Substitutions in an antibody Fv modelled against a Nostoc VapC toxin

The target was a type II toxin-antitoxin system VapC family toxin from an unclassified Nostoc, or possibly one domain of it: MIGLDTNILVRYLTKDDEKQWMQAAEIIEGGEQCFVANIVLCELVWVLRNKPYQFSREEISNTIDLMLQCGSISVLQIYQMRKKILAPSP

The starting binder was an antibody Fv: VH: QVQLQQSGPELVRPGVSVKISCKGSGYTFNDYNMHWVKQSHAKSLEWIGVFNTRIGRPNYNQKFKGRATMTVDKSSSTAYMELARLTSEDSAIYYCARDAPRLIGNWAMEYWGQGTSVTVSS VL: DIVLTQSPASLAVSLGQRATISCRASESLSHFSRDLLNWFQQKPGQPPKLLISAASKLASGVPARFIGSGSGTDFSLNIHPVEEDDTAMYFCQQDKGFSPTFGGGTKLEIK

This is the structural model for those sequences.
């Protein structure tokens, strides 16, 4: 299981540089399960919102939604653990 | 109401450059990237590159790198593509195309200009 | 670059029947559990028109008789029922790679 940092995600999502994009793609698409911590998601939103990218709220929301739908990225594990902590005991 | 209006046909000699314009209207020009696509007589489509309008940086297809130059004038909402050292193989229709509102998800080259015919003849 | 191979190069279909156009990619087009394969229609003297994005999402204003399907490396566009207005060239195009690429095109004629 590989933890994705913000830099890997930014390179993959923005395609700023071909070599760095290919390196990120090799990790994300390489077949091993990946996970994204909630703090990395927060940092990603901040990076994409600010210069030079300046993504709109709608664009960021769509990006996050696609990441959450991806079976090779386990963002939901960290989110689901938070929901279990906050939810009333059965 | 999104419209991309391209400059008119070009007839040029081999070895010179041509610069094609693409004026965008009906949308916030700086919010969307501009693609350039070549269509040859065989109907084949080749991507030339994309200009990321927000960042102000182009990404080129390696085949055209060093010959194609993409620029943008934000004040006039106009994108430009210049192709240098033309040969007869560069005779084609050139399109500008705006992507949908993002690099990820349901984006695609959704709006296209009418095309600019470039003819290279001796 | 990702190579897209379309087949057939041309087909003629009777009005009201089904047309099927195939697109095969040299590598998977999967990206965050979506397939980044688009379909375009191009009529003579006109620019390409987006029909379908992300393998199966219908573009705005496009009739539901255009159906995109497939995943991974194998994709198809089905048109049923075929109408006279469907006479055009059809192209697949991928957005997964660093550089987008197009298929060689398929000419559809209504006989």
């Amino acid at each position: 299981m590989i933890g994705l940092d913000t830099n890997i995600l930014v390179r993959y999502l923005t395609k700023d540089d071909e070599k760095q994009w290919m390196q990120a793609a090799e990790i994300i698409e390489g077949g091993e399960q990946c996970f994204v911590a909630n703090i990395v998601l927060c940092e990603l939103v901040w990076v994409l919102r600010n210069k030079p990218y300046q993504f709109s709220r709608e664009e960021i929301s769509n990006t996050i939604d696609l990441m959450l739908q991806c079976g090779s990225i386990s963002v939901l594990q960290i989110y689901q653990m938070r929901k279990k902590i906050l939810a009333p005991s059965p | 109401q999104v419209q991309l209006q391209q400059s008119g046909p070009e007839l040029v000699r081999p070895g010179v450059s041509v610069k094609i314009s693409c004026k965008g209207s009906g949308y916030t020009f700086n919010d969307y990237n501009m693609h350039w696509v070549k269509q040859s007589h065989a109907k084949s489509l080749e991507w030339i590159g994309v200009f990321n309008t927000r960042i102000g940086r182009p990404n080129y297809n390696q085949k055209f790198k060093g010959r194609a130059t993409m620029t943008v004038d934000k004040s006039s909402s106009t994108a430009y593509m210049e192709l240098a050292r033309l040969t007869s193989e560069d005779s084609a229709i050139y399109y500008c195309a705006r992507d949908a509102p993002r690099l990820i998800g349901n984006w695609a080259m959704e709006y296209w200009g009418q095309g600019t015919s470039v003819t290279v003849s001796s | 670059d990702i190579v897209l191979t379309q087949s057939p190069a041309s087909l003629a279909v009777s009005l009201g029947q089904r047309a099927t156009i195939s697109c095969r990619a040299s590598e998977s087009l999967s990206h965050f559990s979506r397939d980044l394969l688009n379909w375009f229609q191009q009529k003579p003297g006109q620019p390409p028109k987006l029909l379908i994005s992300a393998a199966s999402k219908l573009a705005s204003g496009v009739p539901a008789r255009f159906i995109g399907s497939g995943s991974g490396t194998d994709f198809s566009l089905n048109i049923h029922p075929v109408e006279e207005d469907d006479t055009a060239m059809y192209f697949c195009q991928q957005d997964k790679g660093f550089s987008p690429t197009f298929g060689g095109g398929t000419k559809l004629e209504i006989k």

Residues are numbered sequentially along each chain, not by an antibody convention. Binder residues carry the prefix VH or VL, and those without a prefix belong to the target. All structures and changes in binding were computed, not measured in the lab.

The site combined helices and loops. The helical residues Y12, L13, L66 and M67, with C70 in a loop and I73 in a strand, formed a largely hydrophobic patch. In the starting design VL F32 lay against it, with the neighbouring VL S33 hydrogen-bonded to Q69. CDR-L3 met the K15 loop and the helix bearing E18 and W21, and reached E29 through a salt bridge from VL K96. From CDR-H3, VH R102 paired with E59 and VH I104 touched L13, T63 and L66, while VH I55 in CDR-H2 rested on P52 and Y53.

The first candidate carried VH P101S, in CDR-H3, and on this prediction the substitution would make binding stronger. The proline had only grazed E59, and the serine made no lasting target contact. The changes came further along the loop, where VH L103 gained N62 and L66, and VH I104 exchanged L66 for T14. Proline restricts the backbone, so removing it may have let the loop settle more favourably. This became the best design so far.

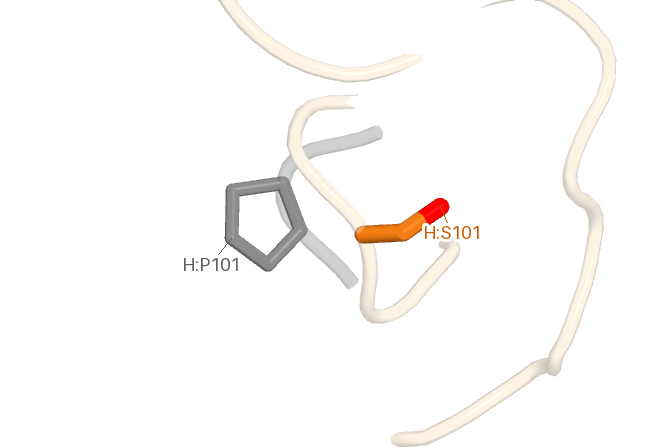
VH P101S, with the old binder laid onto the new pose and no target residue near enough to draw; close-ups show old side chains in gray, new ones in orange and target residues in blue. The close-ups each come from a single predicted structure, whose polar contacts are dashed; the text counts only contacts that most of the models share.

With VL S33K, in CDR-L1, predicted binding was far weaker than that of the best design so far. The serine had nestled against Q69 and hydrogen-bonded to it, whereas the lysine variant could not be placed reliably on the target. A long, charged side chain may be a poor fit for such a short-range polar contact. Serine stayed.

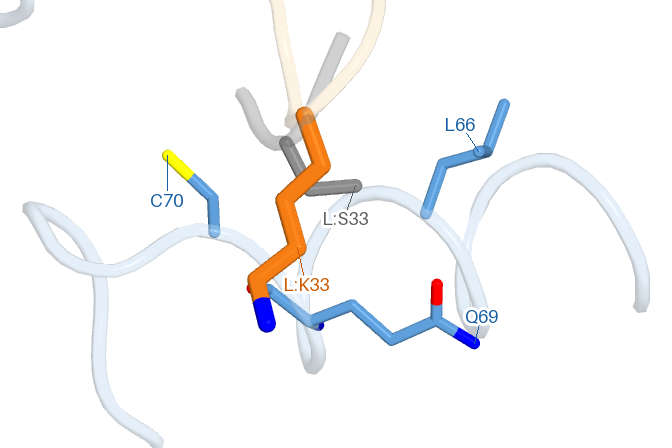
VL S33K beside target residues L66, Q69 and C70.

VL F32V, at the adjacent position, was computed to reduce affinity. Phenylalanine had spanned Y12, L13, L66, M67, C70 and I73, but valine no longer reached L13 or I73. The pose shifted, VH L103 moved from N62 and L66 to F55 and E59, and VH N59 lost its hydrogen bond to the K15 backbone. Valine is hydrophobic but was probably too small to fill the patch, and it was not kept.

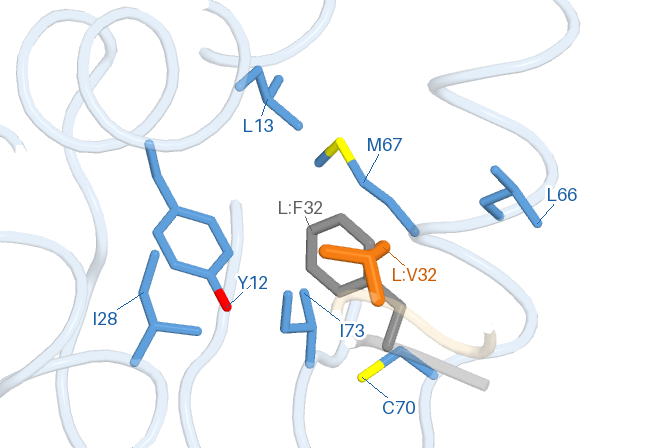
VL F32V among target residues Y12, L13, I28, L66, M67, C70 and I73.

Were the binder to take on VH G105D, in CDR-H3, the expected result would be little change in binding. Glycine had lightly brushed L13 and K15, while aspartate lay against N62. VH L103 traded N62 and L66 for F55 and E59, and VH I104 returned from T14 to L66. The loop seemed to swap one set of contacts for a comparable one, and glycine was retained.

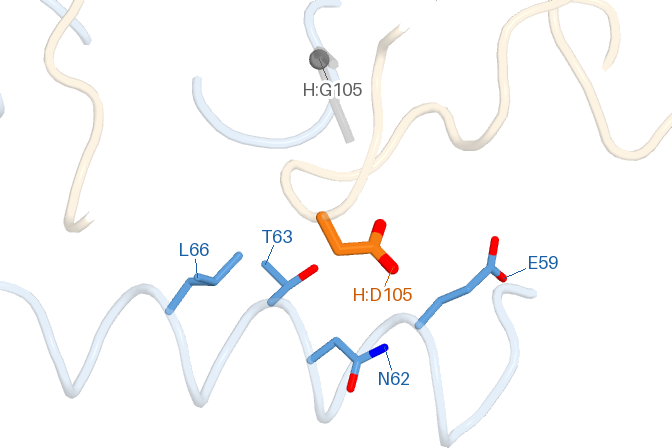
VH G105D with E59, N62, T63 and L66, the old binder laid onto the new pose.

Given VL F98W, in CDR-L3, the binder was predicted to bind the target less well. Tryptophan touched K15, D17, E18 and W21, just as phenylalanine had, so the contacts did not explain the loss. The larger ring reached nothing new and was set aside.

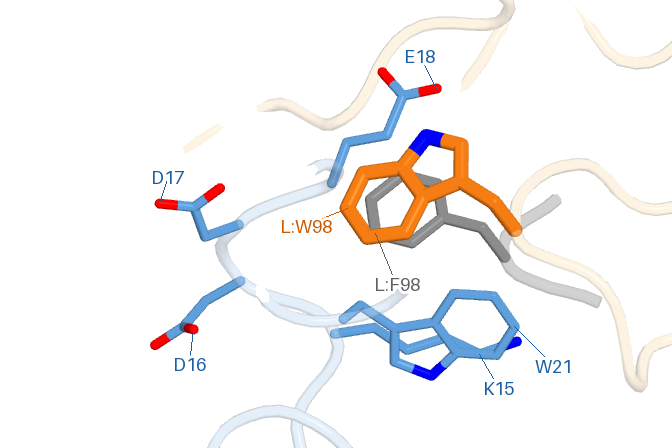
VL F98W next to K15, D16, D17, E18 and W21.

On the prediction for VL D95K, also in CDR-L3, binding would be much weaker. In the best design so far the aspartate had only a marginal contact with K15, yet the lysine variant had no dependable pose. Reversing the charge near a target lysine could be unfavourable, or the aspartate may have helped to shape its own loop. It remained in place.

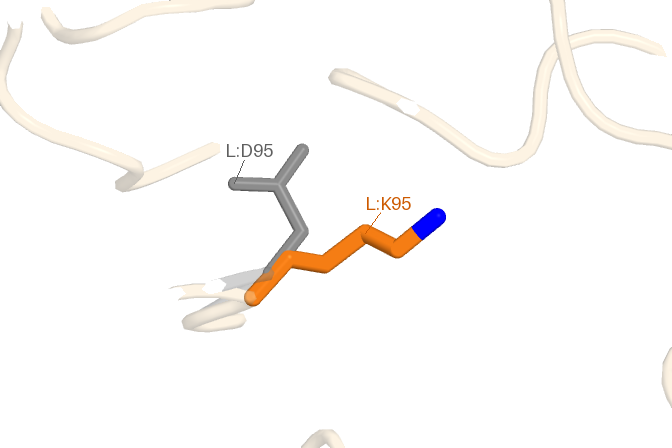
VL D95K, with no target residue close enough to be drawn.

For VL F32S, modelled binding fell far below that of the best design so far. The ring that had covered the patch from Y12 to I73 gave way to a small polar group, and no credible complex emerged. Serine offers even less nonpolar surface than valine, which plausibly accounted for the larger loss. Phenylalanine was kept.

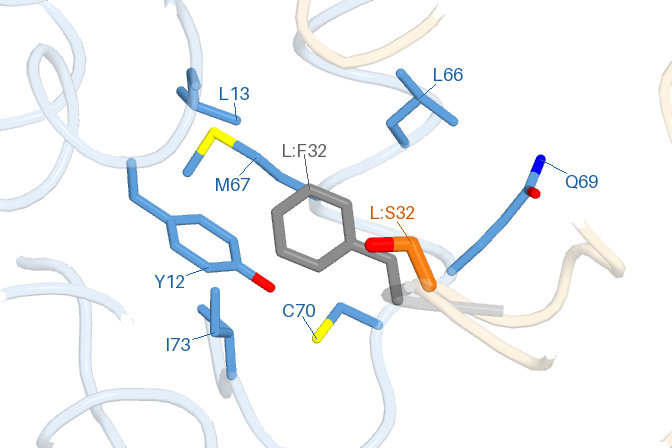
VL F32S with Y12, L13, L66, M67, Q69, C70 and I73.

VL F98H was predicted to be strongly affinity-reducing. Phenylalanine had rested against K15, D17, E18 and W21, but with histidine the binder's position became uncertain. Histidine keeps a flat ring while adding polarity, which may suit the face of W21 poorly. The substitution was dropped.

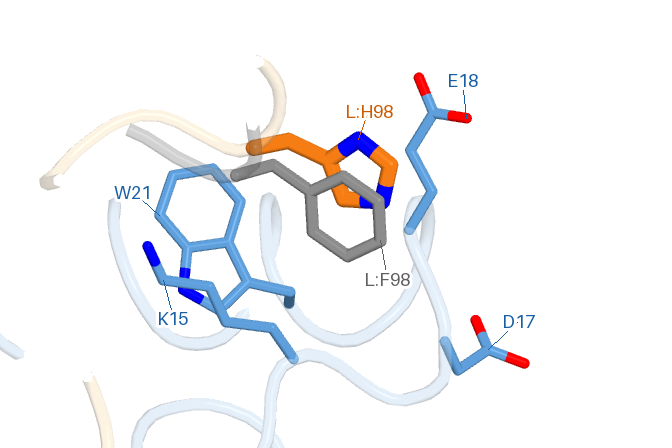
VL F98H near K15, D17, E18 and W21.

Were the same position to change by VL F98P, the computed result would be an improvement in binding. Proline kept E18 and W21 while giving up K15 and D17. Nearby, VL K96 gained contact with W21 and a hydrogen bond from its backbone to K15, and VL H31 bonded to the Y12 backbone, although VH N59 and VL G97 lost their bonds to K15. A compact, nonpolar ring may have suited W21 while holding CDR-L3 in a useful shape. This candidate, carrying VH P101S and VL F98P, became the best design so far.

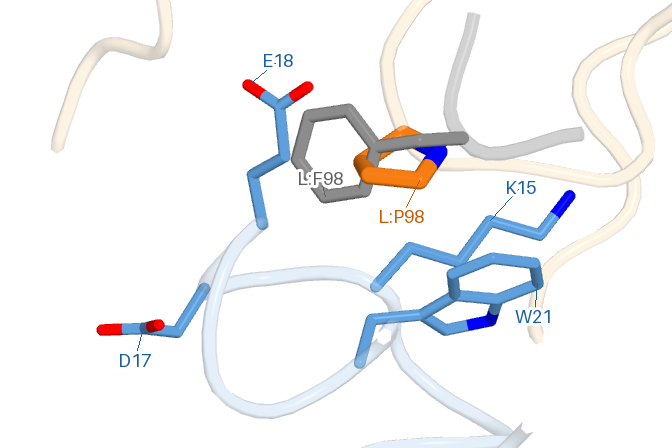
VL F98P alongside K15, D17, E18 and W21.

If that design were given VL P98K, it would be expected to bind far worse. Proline's contacts with E18 and W21 were replaced by no trustworthy pose at all, even though lysine might in principle have paired with E18. Together with the earlier variants, this suggested that compact, nonpolar shape mattered more here than complementary charge. Proline was carried forward.

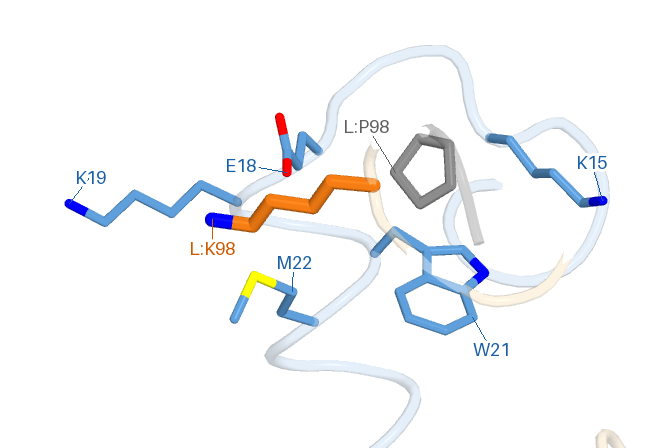
VL P98K laid onto the earlier design's pose, with K15, E18, K19, W21 and M22.

VH S101Q would, on this prediction, weaken binding. In the best design so far the serine now hydrogen-bonded to E59, whereas glutamine found no stable partner on the target. CDR-H2 also rearranged, with VH I55 leaving D16 and P52 for Q54. Serine may have been small enough to reach E59 without disturbing its neighbours, and it stayed.

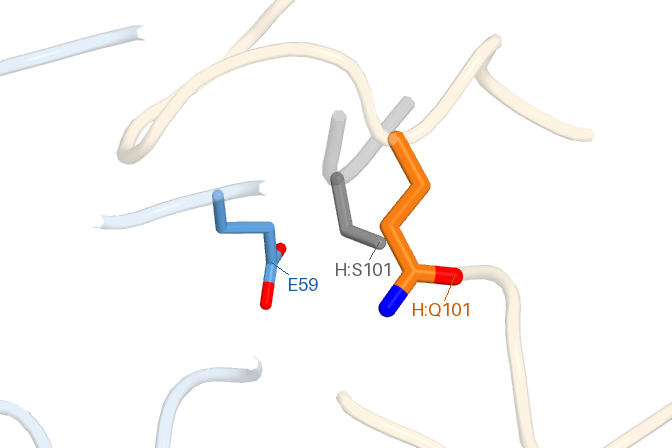
VH S101Q and target residue E59.

With VL D95Q, predicted binding was much poorer than in the best design so far. The aspartate's backbone had been hydrogen-bonded to K15, and the glutamine variant could not be docked with confidence. Glutamine has the same backbone groups and no positive charge, so repulsion alone could not explain both substitutions here. The short, acidic side chain more likely supported the loop or its approach to K15, and it was retained.

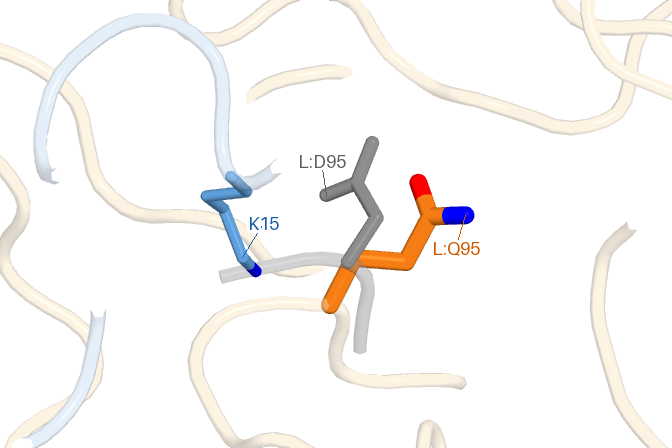
VL D95Q and target residue K15.

VL F32W was computed to reduce affinity sharply. Phenylalanine had been seated against Y12, L13, M67, C70 and I73, while tryptophan gave no reliable complex. Since smaller residues had also lost ground, the patch appeared to select for size and shape as well as hydrophobicity. Phenylalanine again remained.

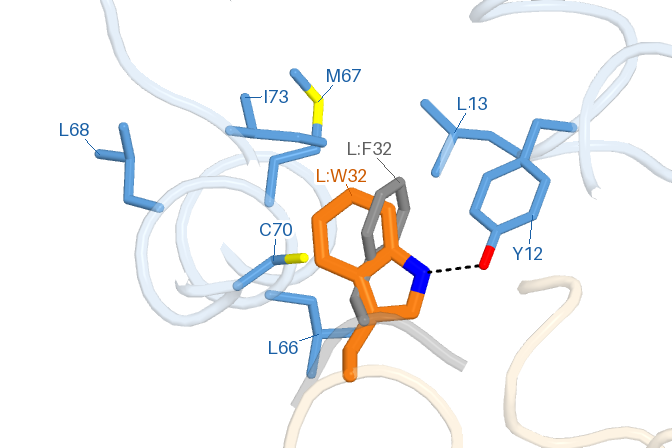
VL F32W amid Y12, L13, L66, M67, L68, C70 and I73.

Were the binder to acquire VL K96H, in CDR-L3, the predicted result would be a large loss of binding. Histidine preserved the backbone bond to K15 and the contact with W21, but the salt bridge to E29 became an ordinary hydrogen bond. VH R54, VH N59 and VH S101 also lost hydrogen bonds to the target. Lysine probably suited this spot because its long chain could lie along W21 and still deliver a positive charge to E29. It was kept.

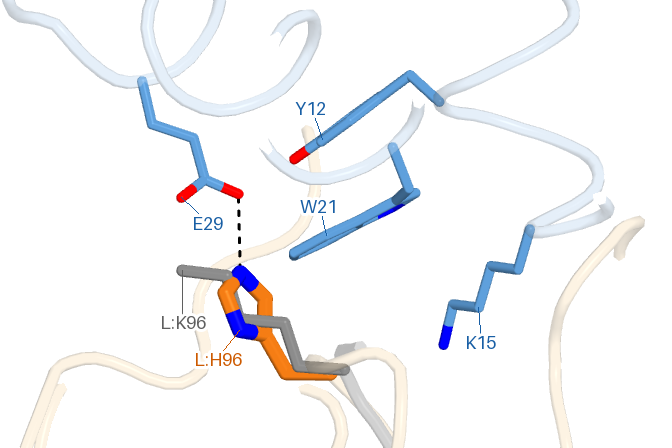
VL K96H with Y12, K15, W21 and E29.

Given VL R34N, in CDR-L1, the design was expected to bind the target worse. Arginine had leaned on L66, which the shorter asparagine scarcely reached. VH L103 also left L66 for E59, and VH R54 lost its salt bridge to E59. Arginine's long side chain may have served mainly to cover the leucine, and it stayed.

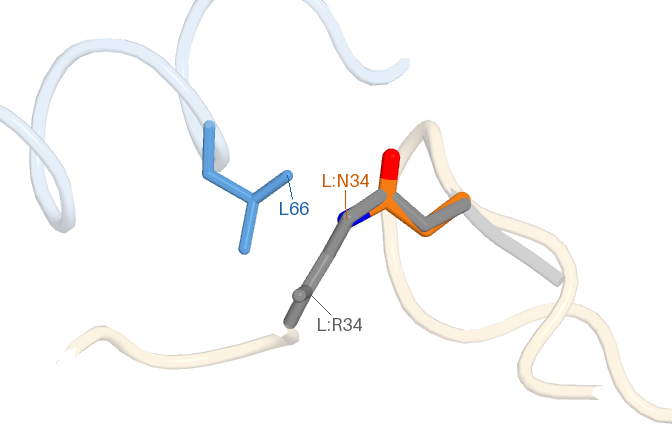
VL R34N beside target residue L66.

On the prediction for VH G105S, binding would be far weaker. Glycine's backbone now hydrogen-bonded to K15, and serine lost that bond while making only faint contact with L13 and L66. VH R54 lost its bonds to Q54 and E59, although VH R102 gained a salt bridge to E59. Aspartate had been tolerated here before VL F98P, when glycine lacked the K15 bond, so the need for glycine may have depended on the newer arrangement. Serine was not adopted.

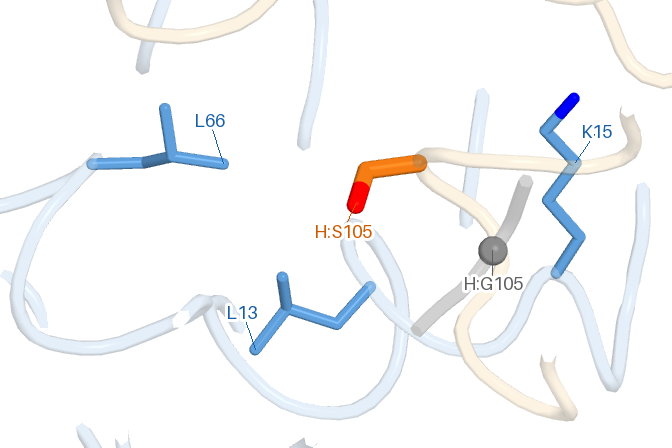
VH G105S near L13, K15 and L66.

For VL H31F, in CDR-L1, modelled binding was stronger than that of the best design so far. Histidine had touched Y12 and hydrogen-bonded to its backbone. Phenylalanine gave up the bond but bridged Y12 and L66. VH L103 gained E58 and E59 and the VH I104 backbone bonded to N62, while CDR-H2 lost some contact with D16 and F55. Fuller cover of the hydrophobic patch probably outweighed the lost bond, and the substitution was kept.

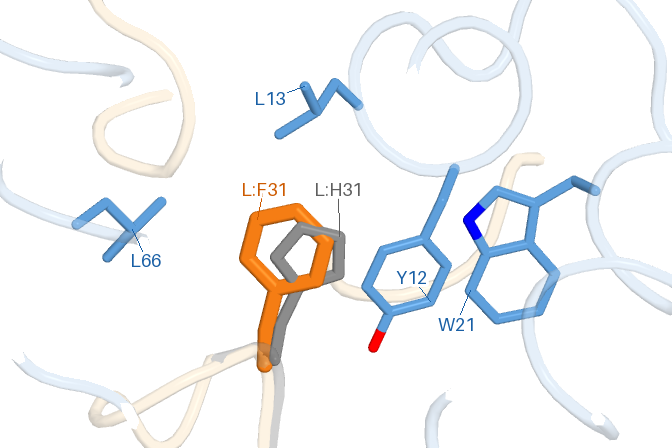
VL H31F with Y12, L13, W21 and L66.

The best design overall thus combined VH P101S, VL F98P and VL H31F. It was predicted to bind far better than the starting design, with a confidently modelled interface.

Its sequence was: VH: QVQLQQSGPELVRPGVSVKISCKGSGYTFNDYNMHWVKQSHAKSLEWIGVFNTRIGRPNYNQKFKGRATMTVDKSSSTAYMELARLTSEDSAIYYCARDASRLIGNWAMEYWGQGTSVTVSS VL: DIVLTQSPASLAVSLGQRATISCRASESLSFFSRDLLNWFQQKPGQPPKLLISAASKLASGVPARFIGSGSGTDFSLNIHPVEEDDTAMYFCQQDKGPSPTFGGGTKLEIK

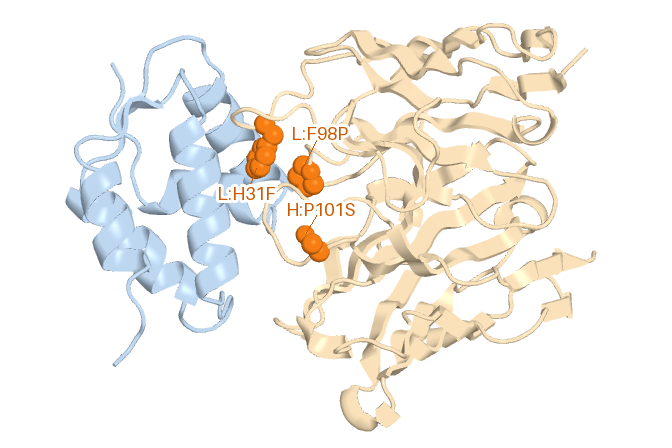
The whole final complex, with the target in pale blue, the binder in pale orange and side chains that differ from the start as orange spheres.

Taken together, the predictions favoured covering the target's patch of Y12, L13, L66, M67, C70 and I73 with phenylalanines at VL 31 and VL 32, the latter faring worse when made smaller or larger. At the rim, they preferred the small, polar VL S33 at Q69 and the long VL R34 over L66. Around K15, W21 and E29, they favoured backbone hydrogen bonds from CDR-L3, an acidic VL D95, a positively charged VL K96 and a compact proline at VL 98, where bulkier or more polar residues did worse.

In CDR-H3, the predictions favoured serine at VH 101 and, in the later arrangement, glycine at VH 105, beside the VH L103 and VH I104 contacts that ran from L13 and F55 to N62. VH R54 and VH R57 completed the final interface with salt bridges to E59 and D16, though neither was varied. The changes to avoid were those that spoiled the fit of VL F32, removed the charges at VL 95 or VL 96, or put lysine at VL 33 or VL 98.